# Editing a nanobody against thiamine-phosphate kinase

Alanine-rich helices offer a binder shallow nonpolar surfaces and few side chains for hydrogen bonding, while neighbouring loops expose backbone groups and scattered charges. A site of this mixed character posed the problem on thiamine-phosphate kinase from Methylobacterium indicum. All structures and effects on binding described here came from computation, not experiment.

Target sequence: EAAALASCPLLGGDTVRASGPMLLGITALGEVPSGTMVRRGGARVGDRLLVSGSIGDAALGLKLRQKPAAAWGDALSYPVRAALVDRYLHPRARLPLAPHLRAHARAAMDVSDGLVGDLAKMMRAADLSAEIEIDPIPLSDAARAALAVEPGLLDVALTGGDDYEILCAVDPAAVPALQAAAERAGVPLTEIGTVTEGGAPPVLRDAKGEIRHFRSGSFSHF

Starting nanobody: QVQLQESGGGLVQAGGSLRLSCAASGNISNILNTGWYRQAPGKERELVAGILSDGRTFYADSVKGRFTISRDNAKNTVYLQMNSLKPEDTAVYYCAVVEPGRGGGFYLYVYWGQGTQVTVSS

Residues were numbered sequentially along each chain, not by an antibody scheme. Each set of edits was applied to the best design so far and compared with it.

## Design 1: V98I+G105V

The V98I+G105V form of the binder was predicted to grip the target far less tightly. In the binder's CDR3, Val98 had rested on target Ala148, and Gly105 had grazed target Asp135 and Arg144. Both edits added bulk, which may have crowded the loop, but the variant could not be placed reliably. The starting design was kept.

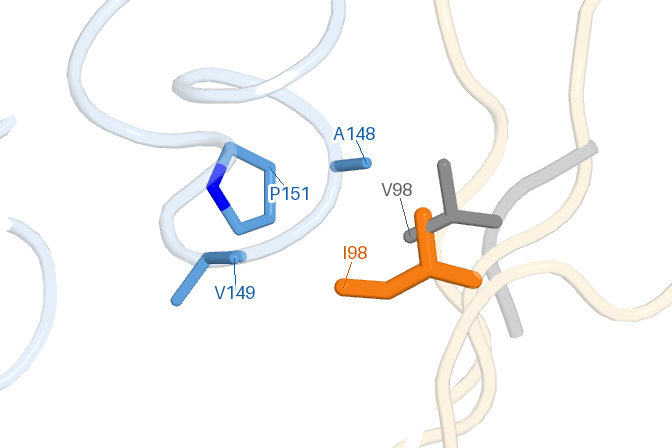
V98I near target Ala148, Val149 and Pro151, with the old side chain gray, the new one orange and target residues blue. The close-ups each come from a single predicted structure, whose polar contacts are dashed; the text counts only contacts that most of the models share.

## Design 2: Y107R+Y109H

Y107R+Y109H in CDR3 greatly weakened predicted binding and was dropped. Binder Tyr107 had lain against target Ile134, Asp135 and Leu154, pairing backbones with Asp135, while binder Tyr109 had touched target Ala207. No dependable binding geometry emerged. A long cation may have suited the partly nonpolar surroundings of position 107 poorly.

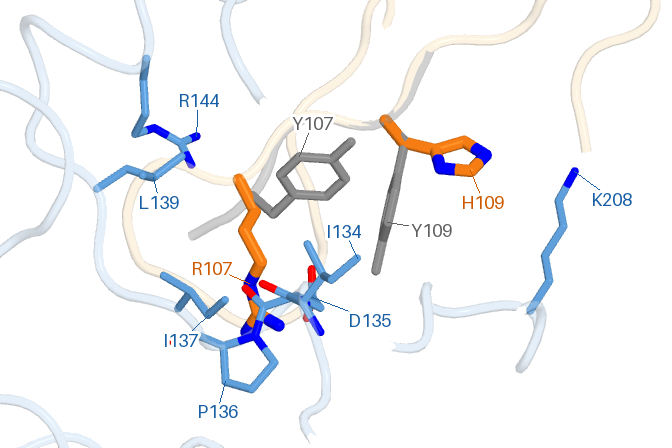
Y107R+Y109H overlaid on the earlier pose, near target Ile134, Asp135 and Arg144.

## Design 3: L108G+Y109T

The L108G+Y109T variant seemed, by computation, to bind far less strongly than the best design so far. Binder Leu108 had covered target Arg144, Leu147 and Ala148. Glycine removed that nonpolar side chain, a plausible cost, though the smaller residue at 109 could also have mattered. The variant's placement was uncertain, and neither edit was kept.

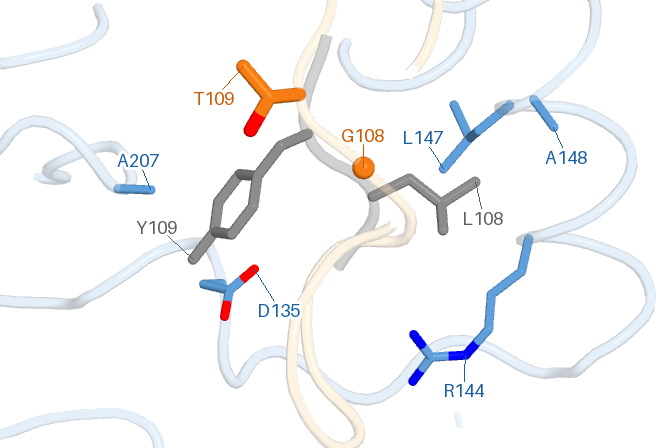
L108G+Y109T beside target Arg144, Leu147, Ala148 and Ala207.

## Design 4: G105M+Y109T

With G105M+Y109T, the binder's modelled grip was far looser, and the starting design stayed. Methionine put a long side chain where glycine had skimmed the target, and threonine replaced the ring that had met target Ala207. With no trustworthy complex to inspect, the two effects could not be separated.

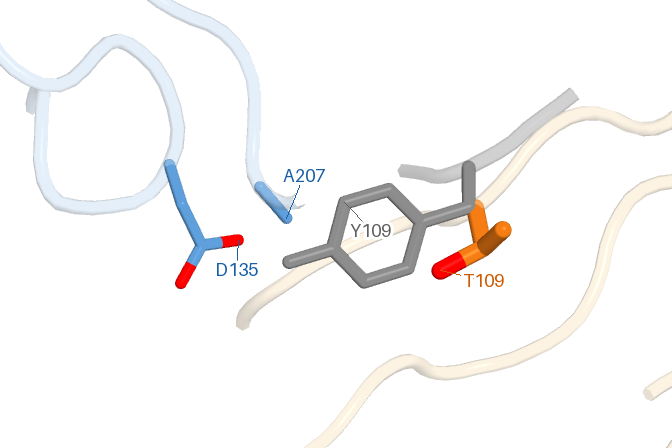
Y109T overlaid on the earlier pose, near target Asp135 and Ala207.

## Design 5: F58H+F106Y

F58H+F106Y strengthened predicted binding, and this became the best design so far. In the binder's CDR2, His58 met target Ala75 and Val149 as phenylalanine had. In CDR3, Tyr106 kept the backbone hydrogen bonds to target Asp135 and Arg144, and its footprint spread from Pro138 to include Pro136, Ile137, Leu139 and Arg144. That broader seat was a plausible source of the gain, although neither edit was tried alone.

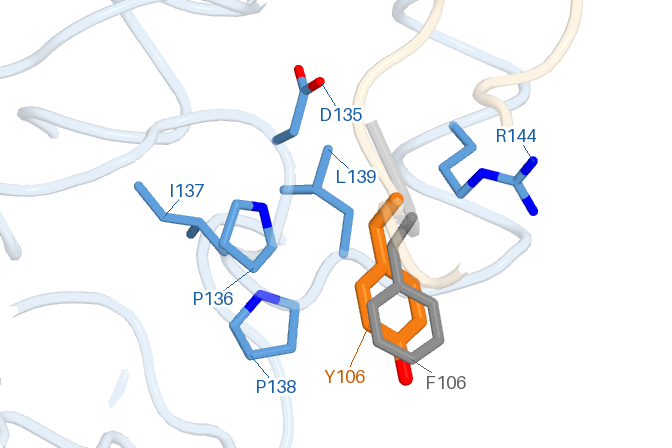
F106Y beside the target's Asp135 to Leu139 stretch and Arg144.

## Design 6: G105V+L108F

The G105V+L108F variant was expected to bind far less strongly and was discarded. Binder Gly105 had brushed target Asp135, and binder Leu108 had fitted against target Arg144, Leu147 and Ala148. The enlarged loop found no convincing position. Every variant replacing Gly105 had fared badly, hinting at a need for its small size or flexibility, but each carried a second edit.

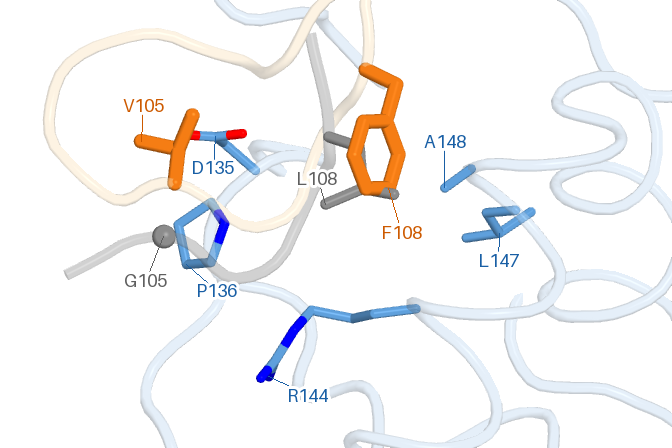
G105V+L108F near target Asp135, Arg144, Leu147 and Ala148.

## Design 7: N33D+Y107K

The N33D+Y107K form was modelled to hold the target far less tightly, with no reliable arrangement, and was set aside. Binder Asn33, in CDR1, had hydrogen-bonded to the backbone of target Ala148, and aspartate could not donate such a bond to a carbonyl. Lysine, like arginine earlier, put a long cation in place of the ring that had touched target Ile134 and Leu154. Either could have been responsible.

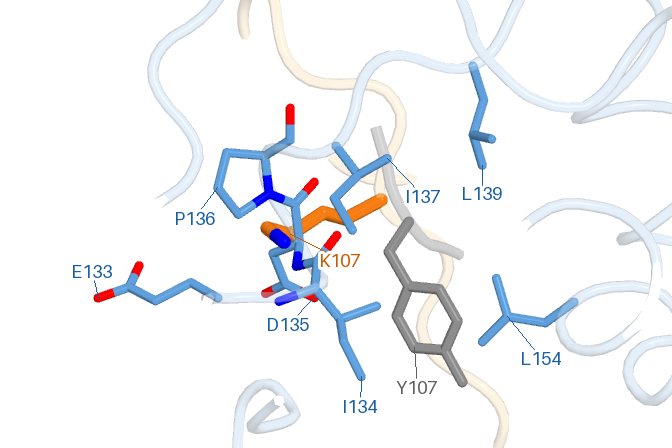
Y107K overlaid on the earlier pose, near target Ile134, Asp135 and Leu154.

## Design 8: L52M+V98F

L52M+V98F greatly weakened computed binding and was not retained. Binder Leu52, in CDR2, had made only glancing contact with target Ala75 and Val149, whereas binder Val98 had sat directly on target Ala148. The new complex was too uncertain to read, but together with design 1 it suggested limited room at position 98.

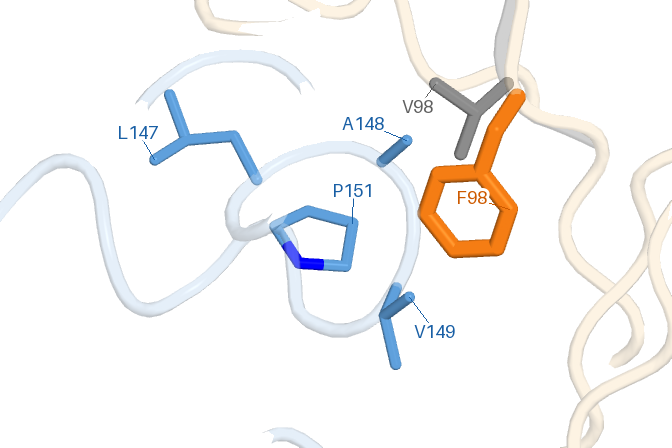
V98F overlaid on the earlier pose, near target Leu147, Ala148, Val149 and Pro151.

## Design 9: H58Y+V98T

The H58Y+V98T variant appeared, in the model, to bind about as strongly as the best design so far, which stayed in place. Binder Tyr58 preserved the contacts with target Ala75 and Val149. Binder Thr98, close to valine in size, stayed on target Ala148 and hydrogen-bonded to its backbone, while binder Asn33 gained contact with target Val149. The cost of stripping water from the new hydroxyl may have offset its bond.

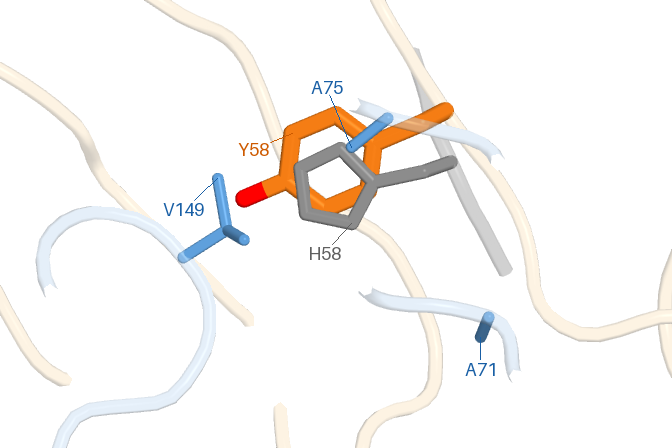
H58Y beside target Ala71, Ala75 and Val149.

## Design 10: N33K+H58I

The N33K+H58I form had a far weaker predicted grip and was dropped. Lysine replaced the short amide bonded to target Ala148, and branched isoleucine replaced the flat ring on target Ala75 and Val149. Either might have disturbed the fit against the helices, though no credible placement was available to show it.

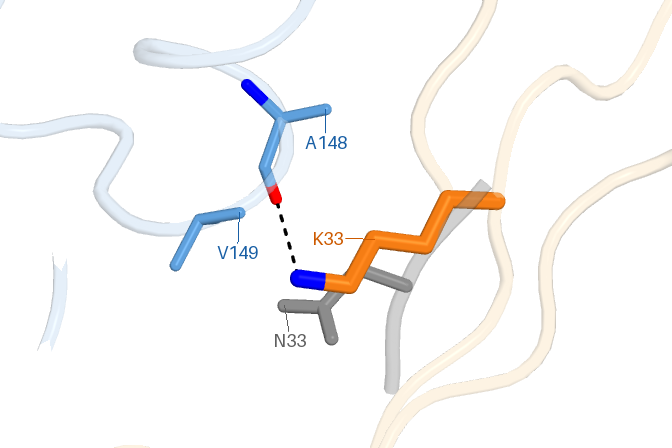
N33K beside target Ala148 and Val149.

## Design 11: P100S+Y109D

P100S+Y109D in CDR3 greatly strengthened predicted binding, and both edits were carried forward. Binder Pro100 had only grazed target Arg144, but Ser100 hydrogen-bonded to it, as did the backbone of binder Gly105. Binder Asp109 gave up tyrosine's contact with target Ala207 and found no lasting partner. Binder Tyr106 also lost target Ile137, and binder Tyr107 lost target Ile134 and Leu154. Removing proline may have let the loop settle around Arg144, though the aspartate's share was unknown.

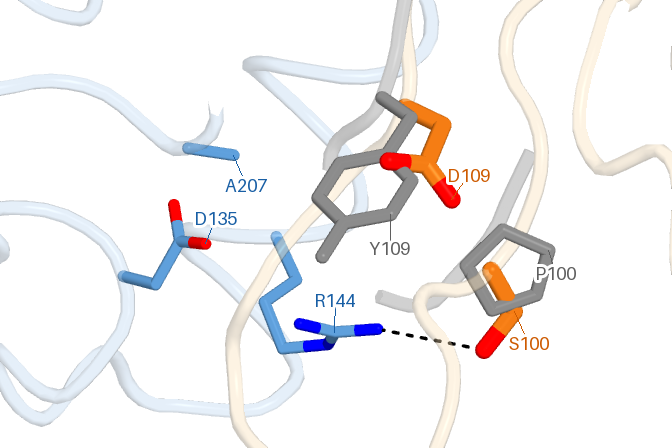
P100S+Y109D near target Asp135, Arg144 and Ala207.

## Design 12: D54E+Y107S

The D54E+Y107S variant was computed to bind more strongly and became the best design so far. Binder position 54, in CDR2, had no persistent target contact before or after. Binder Tyr107 had by then only leaned on target Asp135, whereas Ser107 hydrogen-bonded to it through both backbone and side chain. A small hydroxyl seemed to suit this acidic residue better than long cations had.

The backbone bond from binder Gly105 shifted from target Arg144 to Asp135, and binder Ser100 lost its bond to Arg144. Binder Arg56 gained a bond to the backbone of target Ala75, and binder Tyr106 touched target Pro136, so the gain could not be assigned to serine alone.

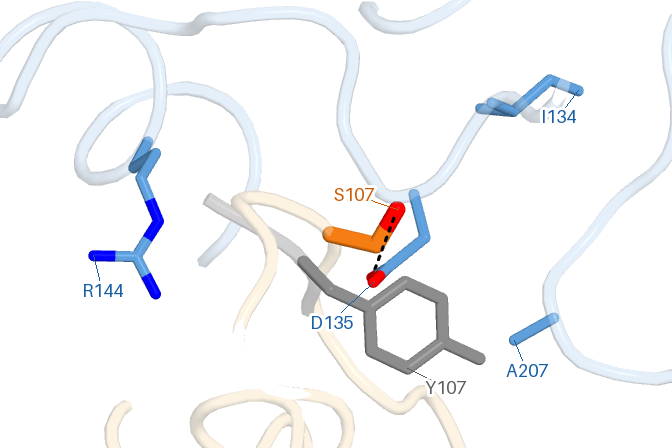
Y107S near target Ile134, Asp135, Arg144 and Ala207.

## Design 13: R56K+Y59G

The R56K+Y59G form, edited in CDR2, was predicted to grip less tightly and was not kept. Binder Lys56 merely brushed target Ala75, losing arginine's hydrogen bond, while binder position 59 remained marginal to target Ala71. Farther away, binder Tyr106 lost its side-chain contact with target Arg144, and binder Ser107 lost a backbone bond to target Asp135, suggesting a wider shift.

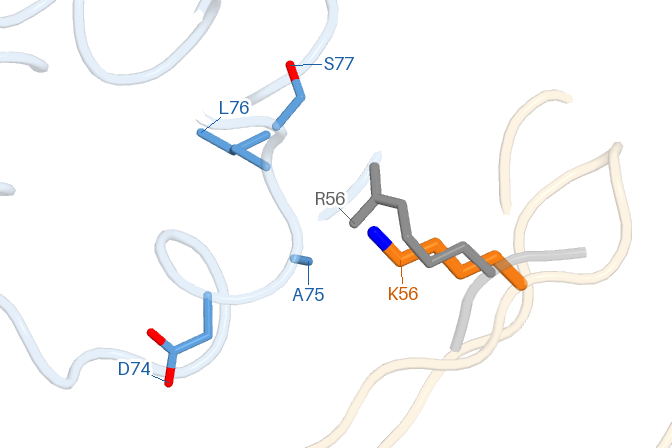
R56K beside target Asp74, Ala75, Leu76 and Ser77.

## Design 14: R56K+H58F

R56K+H58F weakened modelled binding and was also discarded. This time binder Lys56 kept the hydrogen bond to target Ala75, and binder Phe58 met target Ala75 and Val149 as histidine had, so the contacts did not explain the decline. Lysine was common to designs 13 and 14, hinting at a preference for arginine's broader guanidinium group.

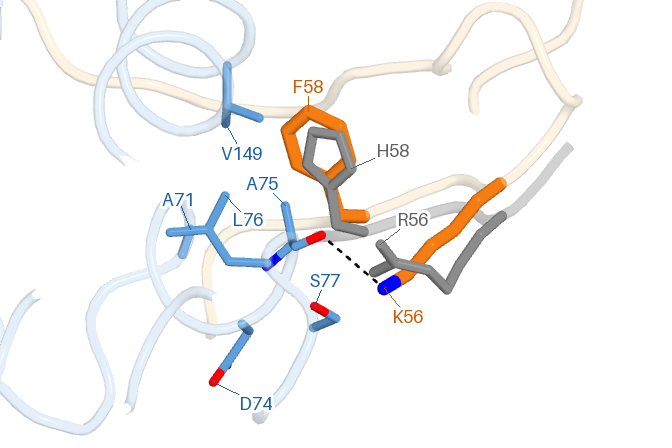
R56K+H58F near target Asp74, Ala75 and Val149.

## The final design

Design 12 was the best overall, predicted to bind far more strongly than the start and with a confidently modelled interface. It carried D54E+F58H+P100S+F106Y+Y107S+Y109D.

Final nanobody: QVQLQESGGGLVQAGGSLRLSCAASGNISNILNTGWYRQAPGKERELVAGILSEGRTHYADSVKGRFTISRDNAKNTVYLQMNSLKPEDTAVYYCAVVESGRGGGYSLDVYWGQGTQVTVSS

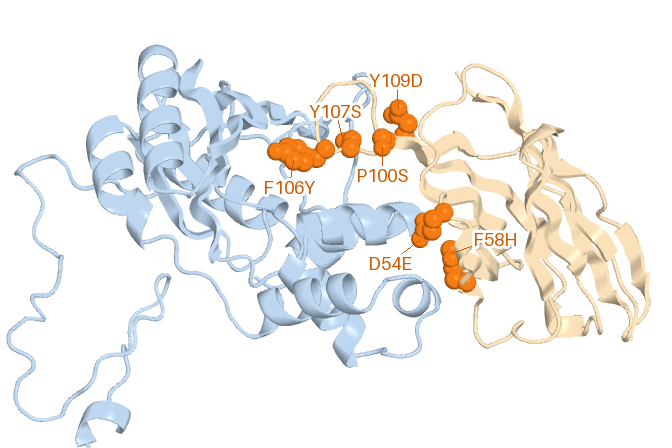
The final complex, with the target pale blue, the binder pale orange and side chains that differ from the start as orange spheres.

## What the target wanted

At the target's Asp135 to Leu139 loop and nearby Arg144, the predictions favored a close-lying CDR3: glycine at binder position 105, a broad tyrosine at 106 and a small hydrogen-bonding serine at 107. Serine at 100 and aspartate at 109 were favored as a pair, although neither kept a steady final contact.

Around target Leu147 to Pro151, they favored moderate nonpolar side chains, namely binder Leu32, Val98, Leu108 and Val110, with binder Asn33 and Tyr37 bonding to exposed backbone. Near target Ala75, they favored binder Arg56 and a flat ring at 58, histidine or tyrosine. In the binder's framework, Leu47 rested on target Ala71 and Trp72, and Lys64 formed a salt bridge with target Asp74.

The predictions disfavored added bulk at binder positions 98 and 105, glycine or phenylalanine at 108, charge at 33, long cations at 107, lysine at 56, isoleucine at 58, and histidine or threonine at 109. Because edits always came in pairs, each single-position preference remained an inference.